# Editing a minibinder against a DUF2141 domain-containing protein

Our target is a DUF2141 domain-containing protein from Glaciecola punicea.

Target sequence: MKLLNTLLTVTLLSTALCVSAKTSQLNVTFKHIEKNEGNLMVALYNSKANYKGEGSPVQYASVPASAQKVSYTFKDLEKGTYAIKLFHDVNNNGKMDTNMFGIPQEGYGFSNNVGKFGEPDFIDAAFAVDGISAIEIIVR

Starting minibinder: SNHYDPHREYFPSDLEELLEQFRDMYRRFKRNVHKISSLEEFEYIRNYLIRRRDALVEQARKKGNEEIIRRAEEILERILEIAREWEEAQ

This is the structural model for those sequences.
């Protein structure tokens, strides 16, 4: 009877510990948008594995590139570590267009403004979200 | 899973994939350099390729991968040889 009650208590506590609250949000300001056309395609990752392509972004947003500076808020986030990749889809074809030399013809960016000429490691692009958080990203 | 991520297709995080991407840029440069019609366009493309080598080398140094550095420098040497040939033909 005593051992059974201890096992049940541990089981319930373990189940409760697996549930994470989605009460955080992230305000992102995108700056230096040179072409006021199309959309910023913004991928939010909550793990290194998903960032590297083993899974999907936790959220994905299409943000109108209507000014040199625009904002977007990711809601209903778990507290944790995140990274952002974006590209500017100027012609709305859903791809980062390159020329015949493989050079990007559209803007791109990463959180912490790293990755000038290549995708940064997750740790270099990583930032914390806890409660209401805010960052700025330069579109290159 | 295998979910589509447009950023991964252009900005791979793996050094071997970055090197292969840079090698593909060399093949494209070799194939298409004759289509460049102005010195301004040529200088932009050449300088972009140099900066891509620099970024790849920086990432390889952070991970202690000297073989990737050597391969990236070899590719750029081939690019610059083609670039000199284009300049001489002007």
């Amino acid at each position: 009877m005593k051992l059974l009650n201890t096992l049940l208590t541990v089981t319930l506590l373990s189940t409760a510990l697996c549930v994470s609250a989605k009460t955080s949000q992230l305000n992102v300001t995108f700056k230096h948008i040179e072409k006021n056309e199309g959309n910023l395609m913004v991928a939010l990752y909550n793990s290194k594995a998903n960032y590297k392509g083993e899974g999907s972004p936790v959220q994905y947003a299409s943000v109108p590139a209507s000014a040199q500076k625009v904002s977007y808020t990711f809601k209903d986030l778990e507290k944790g570590t995140y990274a952002i990749k974006l590209f500017h889809d100027v012609n709305n074809n859903g791809k980062m267009d390159t020329n015949m030399f493989g050079i990007p013809q559209e803007g791109y960016g990463f959180s912490n403004n790293v990755g000038k000429f290549g995708e940064p490691d997750f740790i270099d692009a990583a930032f914390a979200v806890d409660g209401i958080s805010a960052i700025e990203i330069i579109v290159r | 899973s295998n979910h589509y991520d447009p950023h991964r297709e252009y900005f791979p995080s793996d050094l071997e994939e970055l090197l292969e991407q840079f090698r593909d840029m060399y093949r494209r440069f070799k194939r298409n350099v004759h289509k460049i019609s102005s010195l301004e366009e040529f200088e932009y493309i050449r300088n972009y390729l140099i900066r891509r080598r620099d970024a790849l080398v920086e990432q390889a140094r952070k991970k202690g991968n000297e073989e990737i550095i050597r391969r990236a420098e070899e590719i750029l040497e081939r690019i610059l040889e083609i670039a000199r040939e284009w300049e001489e033909a002007q």

Every structure and outcome here is a computed prediction, and none has been measured.

Mutant 1. We begin with F11V+R28K+R52K, taking the starting design as the reference, our name for the best design so far. Binder F11 sits in a loop against target Y108, F110, G118 and E119. Binder R28, on helix 2, leans on target F101, while binder R52, on helix 3, grazes target F117. Edited this way, the binder is predicted to bind less strongly, and it cannot be placed reliably on the target. Valine may be too small to fill the space the phenyl ring occupied, but with three edits together we cannot assign the blame.

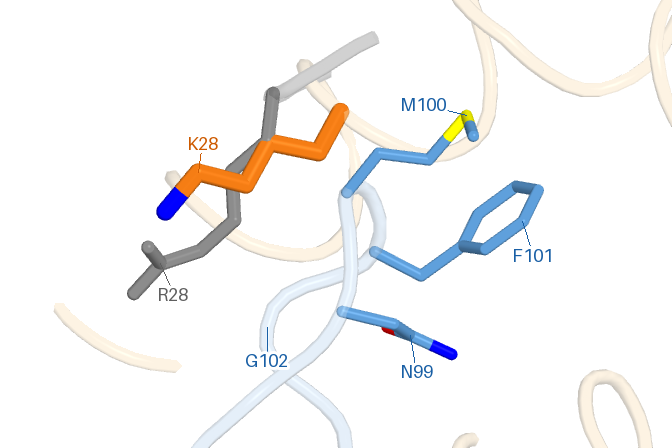
Binder edit R28K near target M100, F101 and G102, with the old side chain in gray, the new one in orange and target residues in blue. The close-ups each come from a single predicted structure, whose polar contacts are dashed; some don't hold up in repeat predictions, and the text doesn't count them.

Mutant 2. Next comes H7V+L18Q. Binder H7, on helix 1, lies along target strand residues K85, L86 and F87 and hydrogen bonds to the backbone of the last two. Binder L18, on helix 2, has no lasting contact. Against the reference, the prediction comes out better, so we keep both edits. V7 rests on target F87 and F110, Q18 stays clear of the target, and binder F11 gains contact with target F117. A compact nonpolar side chain may suit this aromatic patch better than histidine does, although Q18 could also contribute.

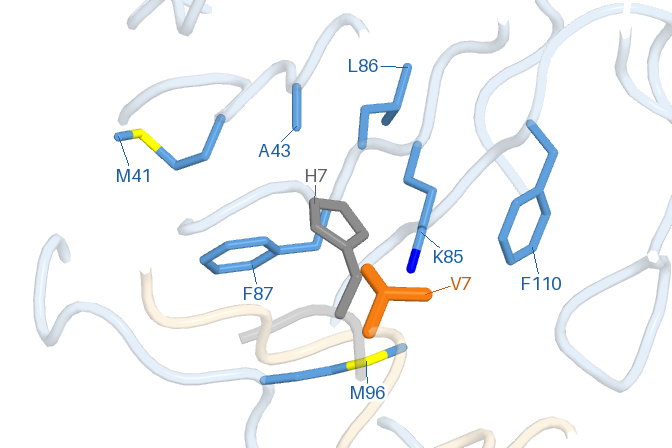
Binder edit H7V among target K85, L86, F87 and F110.

Mutant 3. Now consider S1K+D5L+F11Y. Binder S1, at the tip of the chain, has no steady partner. Binder D5, in the opening loop, hydrogen bonds to target Y45 and forms a salt bridge with target K85. Binder F11 nestles among target M96, P104, Y108 and F117 through E119. The predicted effect is reduced engagement relative to the reference. L5 touches target A43, Y45 and K85 but cannot make aspartate's polar bonds. Y11 keeps most of the ring's neighbors and makes a backbone hydrogen bond with target E119, and K1 remains free. The cost could lie in the lost bonds or in burying a hydroxyl.

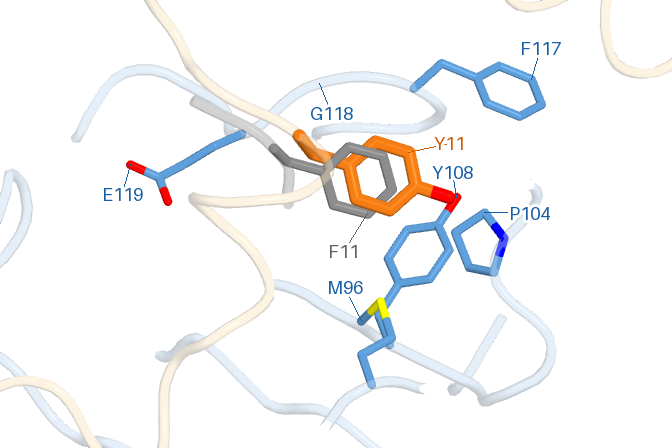
Binder edit F11Y among target M96, P104, Y108, F117 and E119.

Mutant 4. Here we make S1L alone, replacing that unattached serine at the binder's tip. The takeaway is that predicted binding holds steady, and the reference stays. Leucine finds no lasting partner either, so its nonpolar surface presumably goes unused.

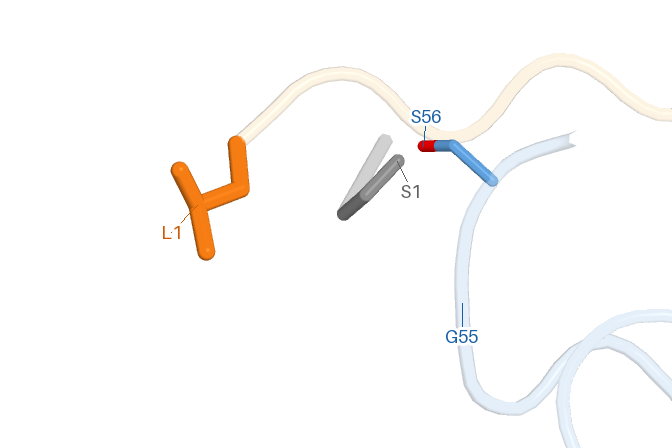
Binder edit S1L with target G55 and S56.

Mutant 5. Take R28E+I36K+A55S. Binder R28 lies against target F101 and G102, binder I36 reaches the same F101 from a loop, and binder A55, on helix 3, meets target F117. With these edits, the binder is expected to bind far less strongly. No dependable arrangement of the complex emerges, so we have no new contacts to inspect. A charge reversal and a new charge both land beside target F101, which could spoil the nonpolar cover around that ring, but the individual effects are not separated here.

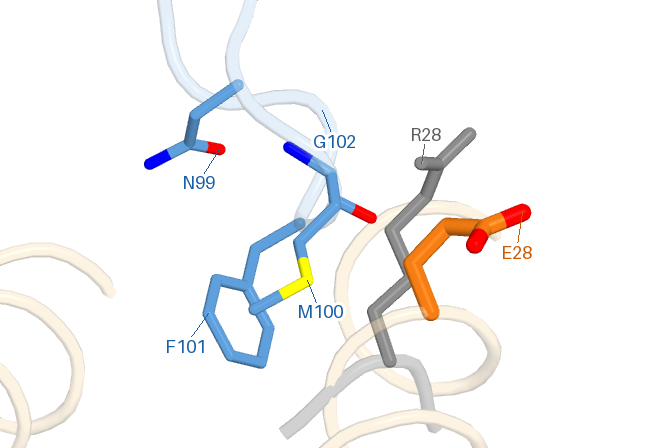
Binder edit R28E beside target N99, M100, F101 and G102.

Mutant 6. We turn to Y4N+R8Y. Binder Y4, in the opening loop, brushes target G94 and K95. Binder R8, on helix 1, rests on target G53, close to the like charge of target K85. Set against the reference, the prediction is roughly equivalent, and neither edit is kept. Y8 lies on target K52 and G53 and hydrogen bonds to the K52 backbone, while N4 grazes target S56 and P57. The binder shifts, and its D5 gains contact with target P57 but loses the salt bridge to K85. Gains and losses may simply cancel.

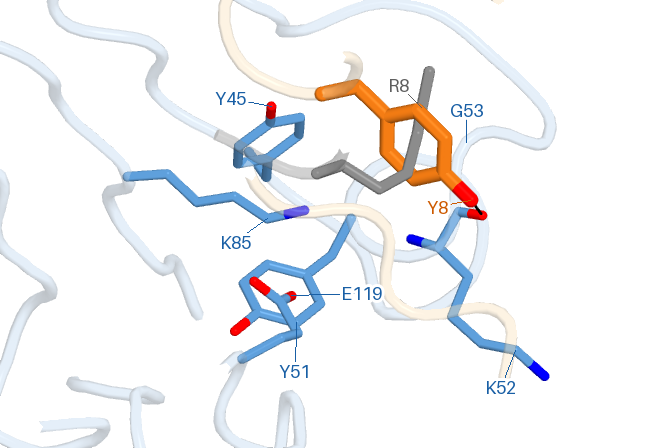
Binder edit R8Y near target Y51, K52, G53 and K85.

Mutant 7. The edit K62R concerns a lysine on binder helix 3 that forms a salt bridge with target D124. Modelled engagement is comparable to the reference, so lysine stays. Arginine bridges to both target D121 and D124. The extra pairing may add little because charged groups must give up favorable contacts with water to make it.

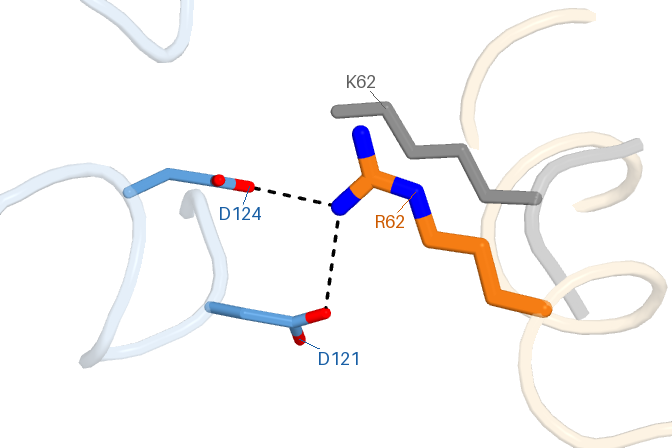
Binder edit K62R with target D121 and D124.

Mutant 8. Now we try P6S+F11Q+R28W. Binder P6, on helix 1, touches target F87. Binder F11 occupies the hollow lined by target M96, P104 and Y108, and binder R28 lies over target F101 and G102. The takeaway here is that predicted binding deteriorates sharply, and the binder's placement becomes uncertain. Making two nonpolar contacts polar is a plausible cause, and a bulky tryptophan might also crowd the target loop.

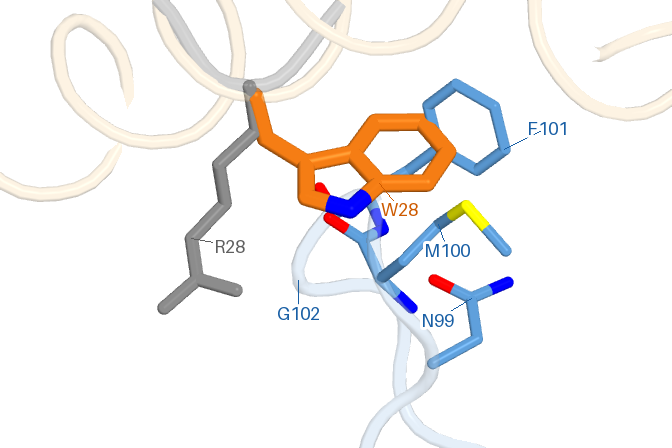
Binder edit R28W, laid onto the earlier design's pose, near target M100, F101 and G102.

Mutant 9. The pair F11H+F29V changes two binder phenylalanines: F11 in its hollow, and F29, which meets target F101 from helix 2. So edited, the binder is predicted to bind less strongly. V29 still touches F101, but H11 retains only target M96, Y108 and G118. Elsewhere, binder N32 and R52 lose hydrogen bonds to the target backbone, while binder Y44 gains one. A smaller, more polar ring probably fills the hollow less well, though the smaller side chain at 29 may share the cost.

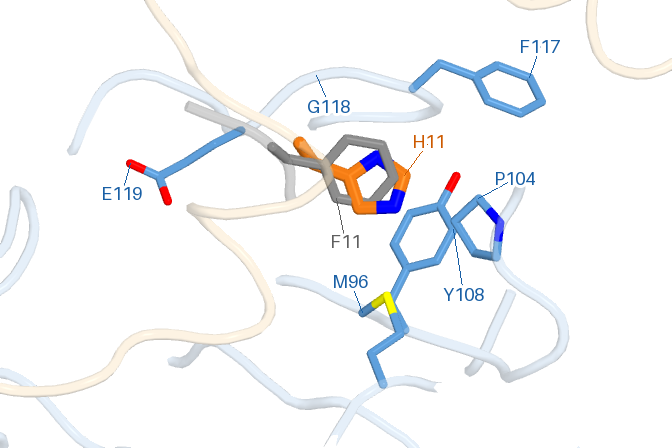
Binder edit F11H among target M96, P104, Y108, F117 and G118.

Mutant 10. Consider S13G+R51M+Q59K. Binder S13, in the loop after helix 1, grazes target K52 and E119. On binder helix 3, R51 rests on target F117 and Q59 brushes target D121. Against the reference, the prediction is far better, and all three edits go forward. The G13 backbone hydrogen bonds to target E119, and M51 lies on F117. K59 hydrogen bonds to the E119 backbone and sits against D121. The binder also shifts, bringing its V7 to target A43 and its Y10 to target F87, while its D5 loses the salt bridge to target K85. Glycine may ease the loop into place, methionine suits an aromatic neighbor, and lysine complements an acidic stretch, but we cannot say which matters most.

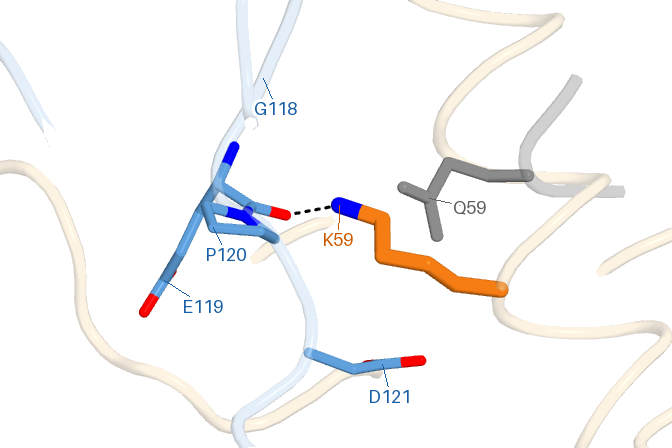
Binder edit Q59K beside target G118, E119, P120 and D121.

Mutant 11. We return to A55S, this time alone. In the current reference, binder A55 only skims target F117. The takeaway is that predicted binding improves, and serine joins the reference. S55 lightly touches target F117, G118 and E119. A small polar group may suit this loop's backbone, though such faint contacts do not really explain the gain. Suspicion for mutant 5 now falls more on R28E and I36K, bearing in mind that the reference has changed.

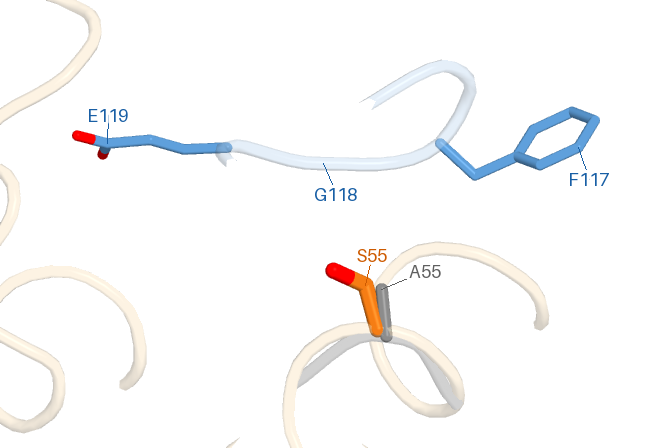
Binder edit A55S with target F117, G118 and E119.

Mutant 12. Next is R8Y+R28K. Binder R8 rests on target G53, and binder R28 now spans target M100, F101 and G102. With this pair, the binder is expected to bind less strongly. Y8 again contacts target K52 and G53 and bonds to the K52 backbone. K28 keeps M100 and F101 but misses G102, and binder Q18 loses a contact it had acquired with target E119. Either loss might matter, and this comparison alone cannot separate the edits.

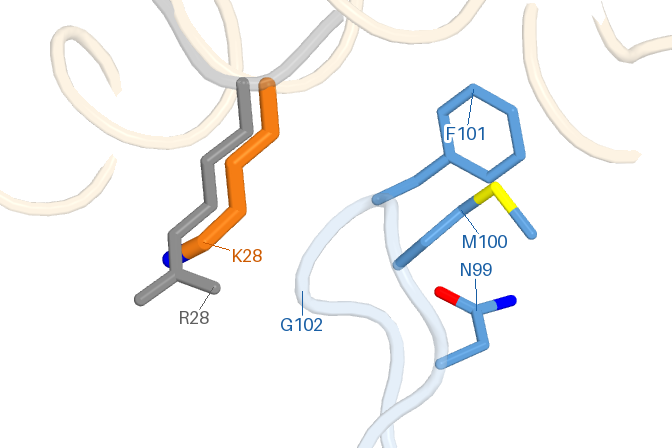
Binder edit R28K beside target N99, M100, F101 and G102.

Mutant 13. The edit Y10E changes a tyrosine on binder helix 1 that lies against target F87, K95 and M96 and hydrogen bonds to the M96 backbone. Predicted engagement is greatly reduced relative to the reference. E10 still makes that hydrogen bond and touches F87 and M96, but it loses K95, and binder Q18 parts from target E119. The hydrogen bond is apparently not enough. The likely problem is exchanging a broad ring for a charge among nonpolar side chains.

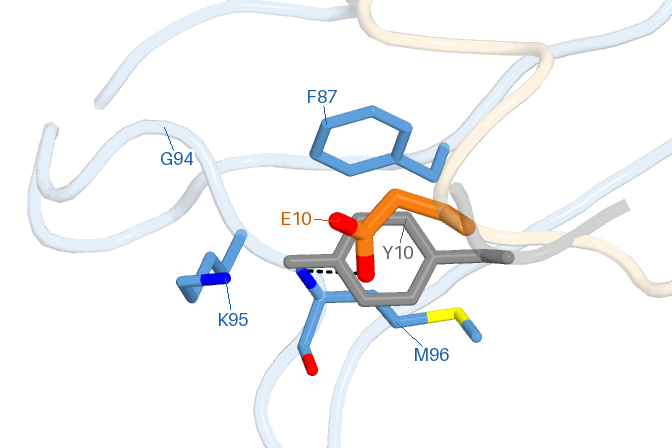
Binder edit Y10E among target F87, G94, K95 and M96.

Mutant 14. With E58R, we reverse the charge of a residue on binder helix 3 that has no steady target contact. The computed comparison comes out about even, and the reference stands. R58 finds no partner either. Binder K63 loses its salt bridge with target D121 and binder R8 leaves target G53, which suggests that neither contact is essential.

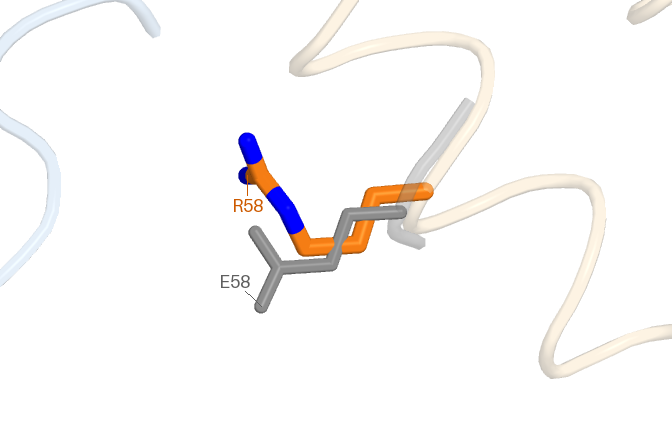
Binder edit E58R, with no target residue close enough to be drawn.

Mutant 15. Now we take R28K by itself, replacing the binder arginine that spans target M100, F101 and G102. Modelled engagement is comparable to the reference, which we retain. Lysine keeps M100 and F101, so its long carbon chain seems an adequate substitute and the G102 contact looks dispensable. The decline in mutant 12 therefore points to R8Y or to the combination, even though R8Y was tolerated alongside Y4N on an earlier reference.

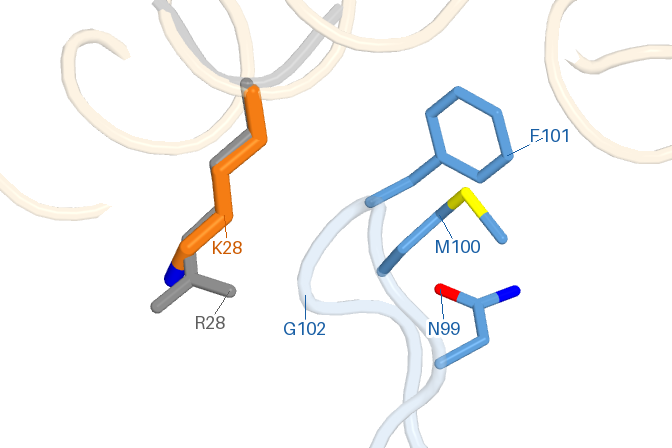
Binder edit R28K with target M100, F101 and G102.

Mutant 16. Here is Y4N alone, at a binder tyrosine that now rests on target Y60. The takeaway is that predicted binding holds steady, so the reference is unchanged. N4 only brushes target P57 and Y60. The contact between the two rings apparently contributes little.

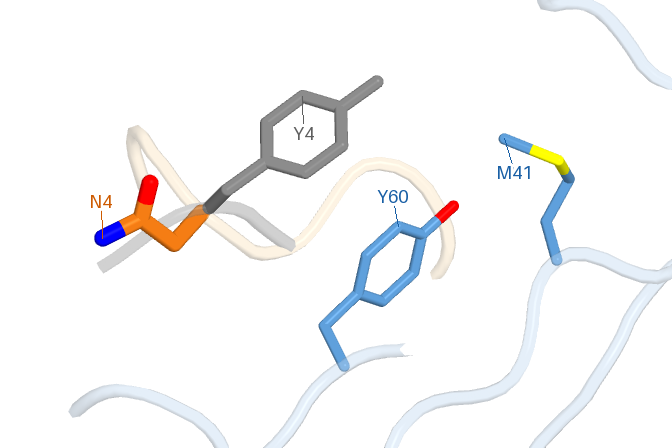
Binder edit Y4N with target M41 and Y60.

Mutant 17. Consider R8F+E17D+I45T. Binder R8 touches target G53, and binder E17, on helix 2, grazes target K52. Binder I45, on helix 3, presses against target F101 and I103. Given these edits, the binder is predicted to bind far less strongly. F8 only skims target Y45, Y51 and K85, D17 has no steady contact, and T45 keeps F101 but loses I103. Helix 1 contacts also rearrange, with binder V7 leaving target A43 and binder Y10 leaving target F87. That disturbance and the smaller, polar side chain at 45 are both plausible causes.

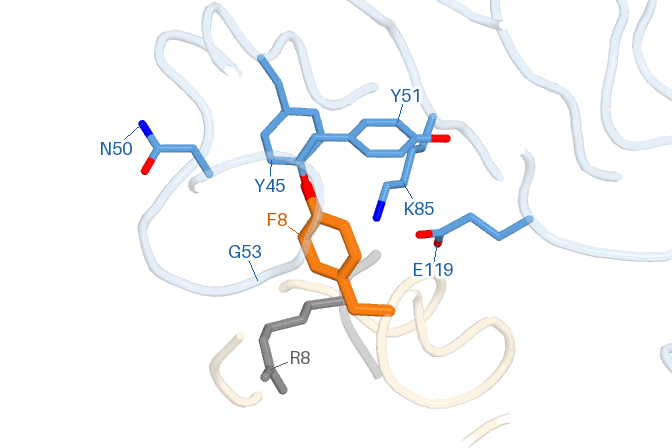
Binder edit R8F near target Y45, Y51, G53 and K85.

The best design overall is mutant 11, which carries H7V+S13G+L18Q+R51M+A55S+Q59K. It is predicted to bind far better than the starting design, and its interface is modelled with confidence.

Final sequence: SNHYDPVREYFPGDLEEQLEQFRDMYRRFKRNVHKISSLEEFEYIRNYLIMRRDSLVEKARKKGNEEIIRRAEEILERILEIAREWEEAQ

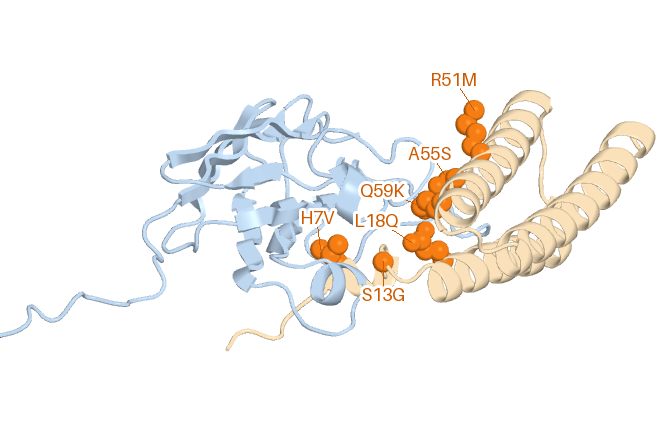
The whole final complex, with the target in pale blue, the binder in pale orange and side chains that differ from the start as orange spheres.

So what does this target want? The predictions favor aromatic side chains at binder positions 10 and 11: tyrosine against target F87, K95 and M96, and phenylalanine among target M96, Y108 and F110. The case for Y10 rests on a single isolated edit. Every mutant replacing F11 fares worse, even with tyrosine, though each carries other edits. Nearby, the favored binder places a compact valine at 7 against target M41, A43 and F87, and keeps its D5 hydrogen bonded to target Y45.

Around target F101 and I103, the predictions favor keeping the largely nonpolar cover of binder F29, I36, Y44, I45 and Y48, with arginine or lysine at 28. Along target F117 through D121, they favor serine at binder position 55 and, as a group, glycine at 13, methionine at 51 and lysine at 59.

The edits tried alone at binder positions 1, 4, 58 and 62 make little predicted difference. The predictions argue most directly against an acidic side chain at 10. With less certainty, they also argue against smaller or more polar residues at 11, an aromatic residue at 8 in the final design, and charged or polar replacements for the isoleucines that cover target F101.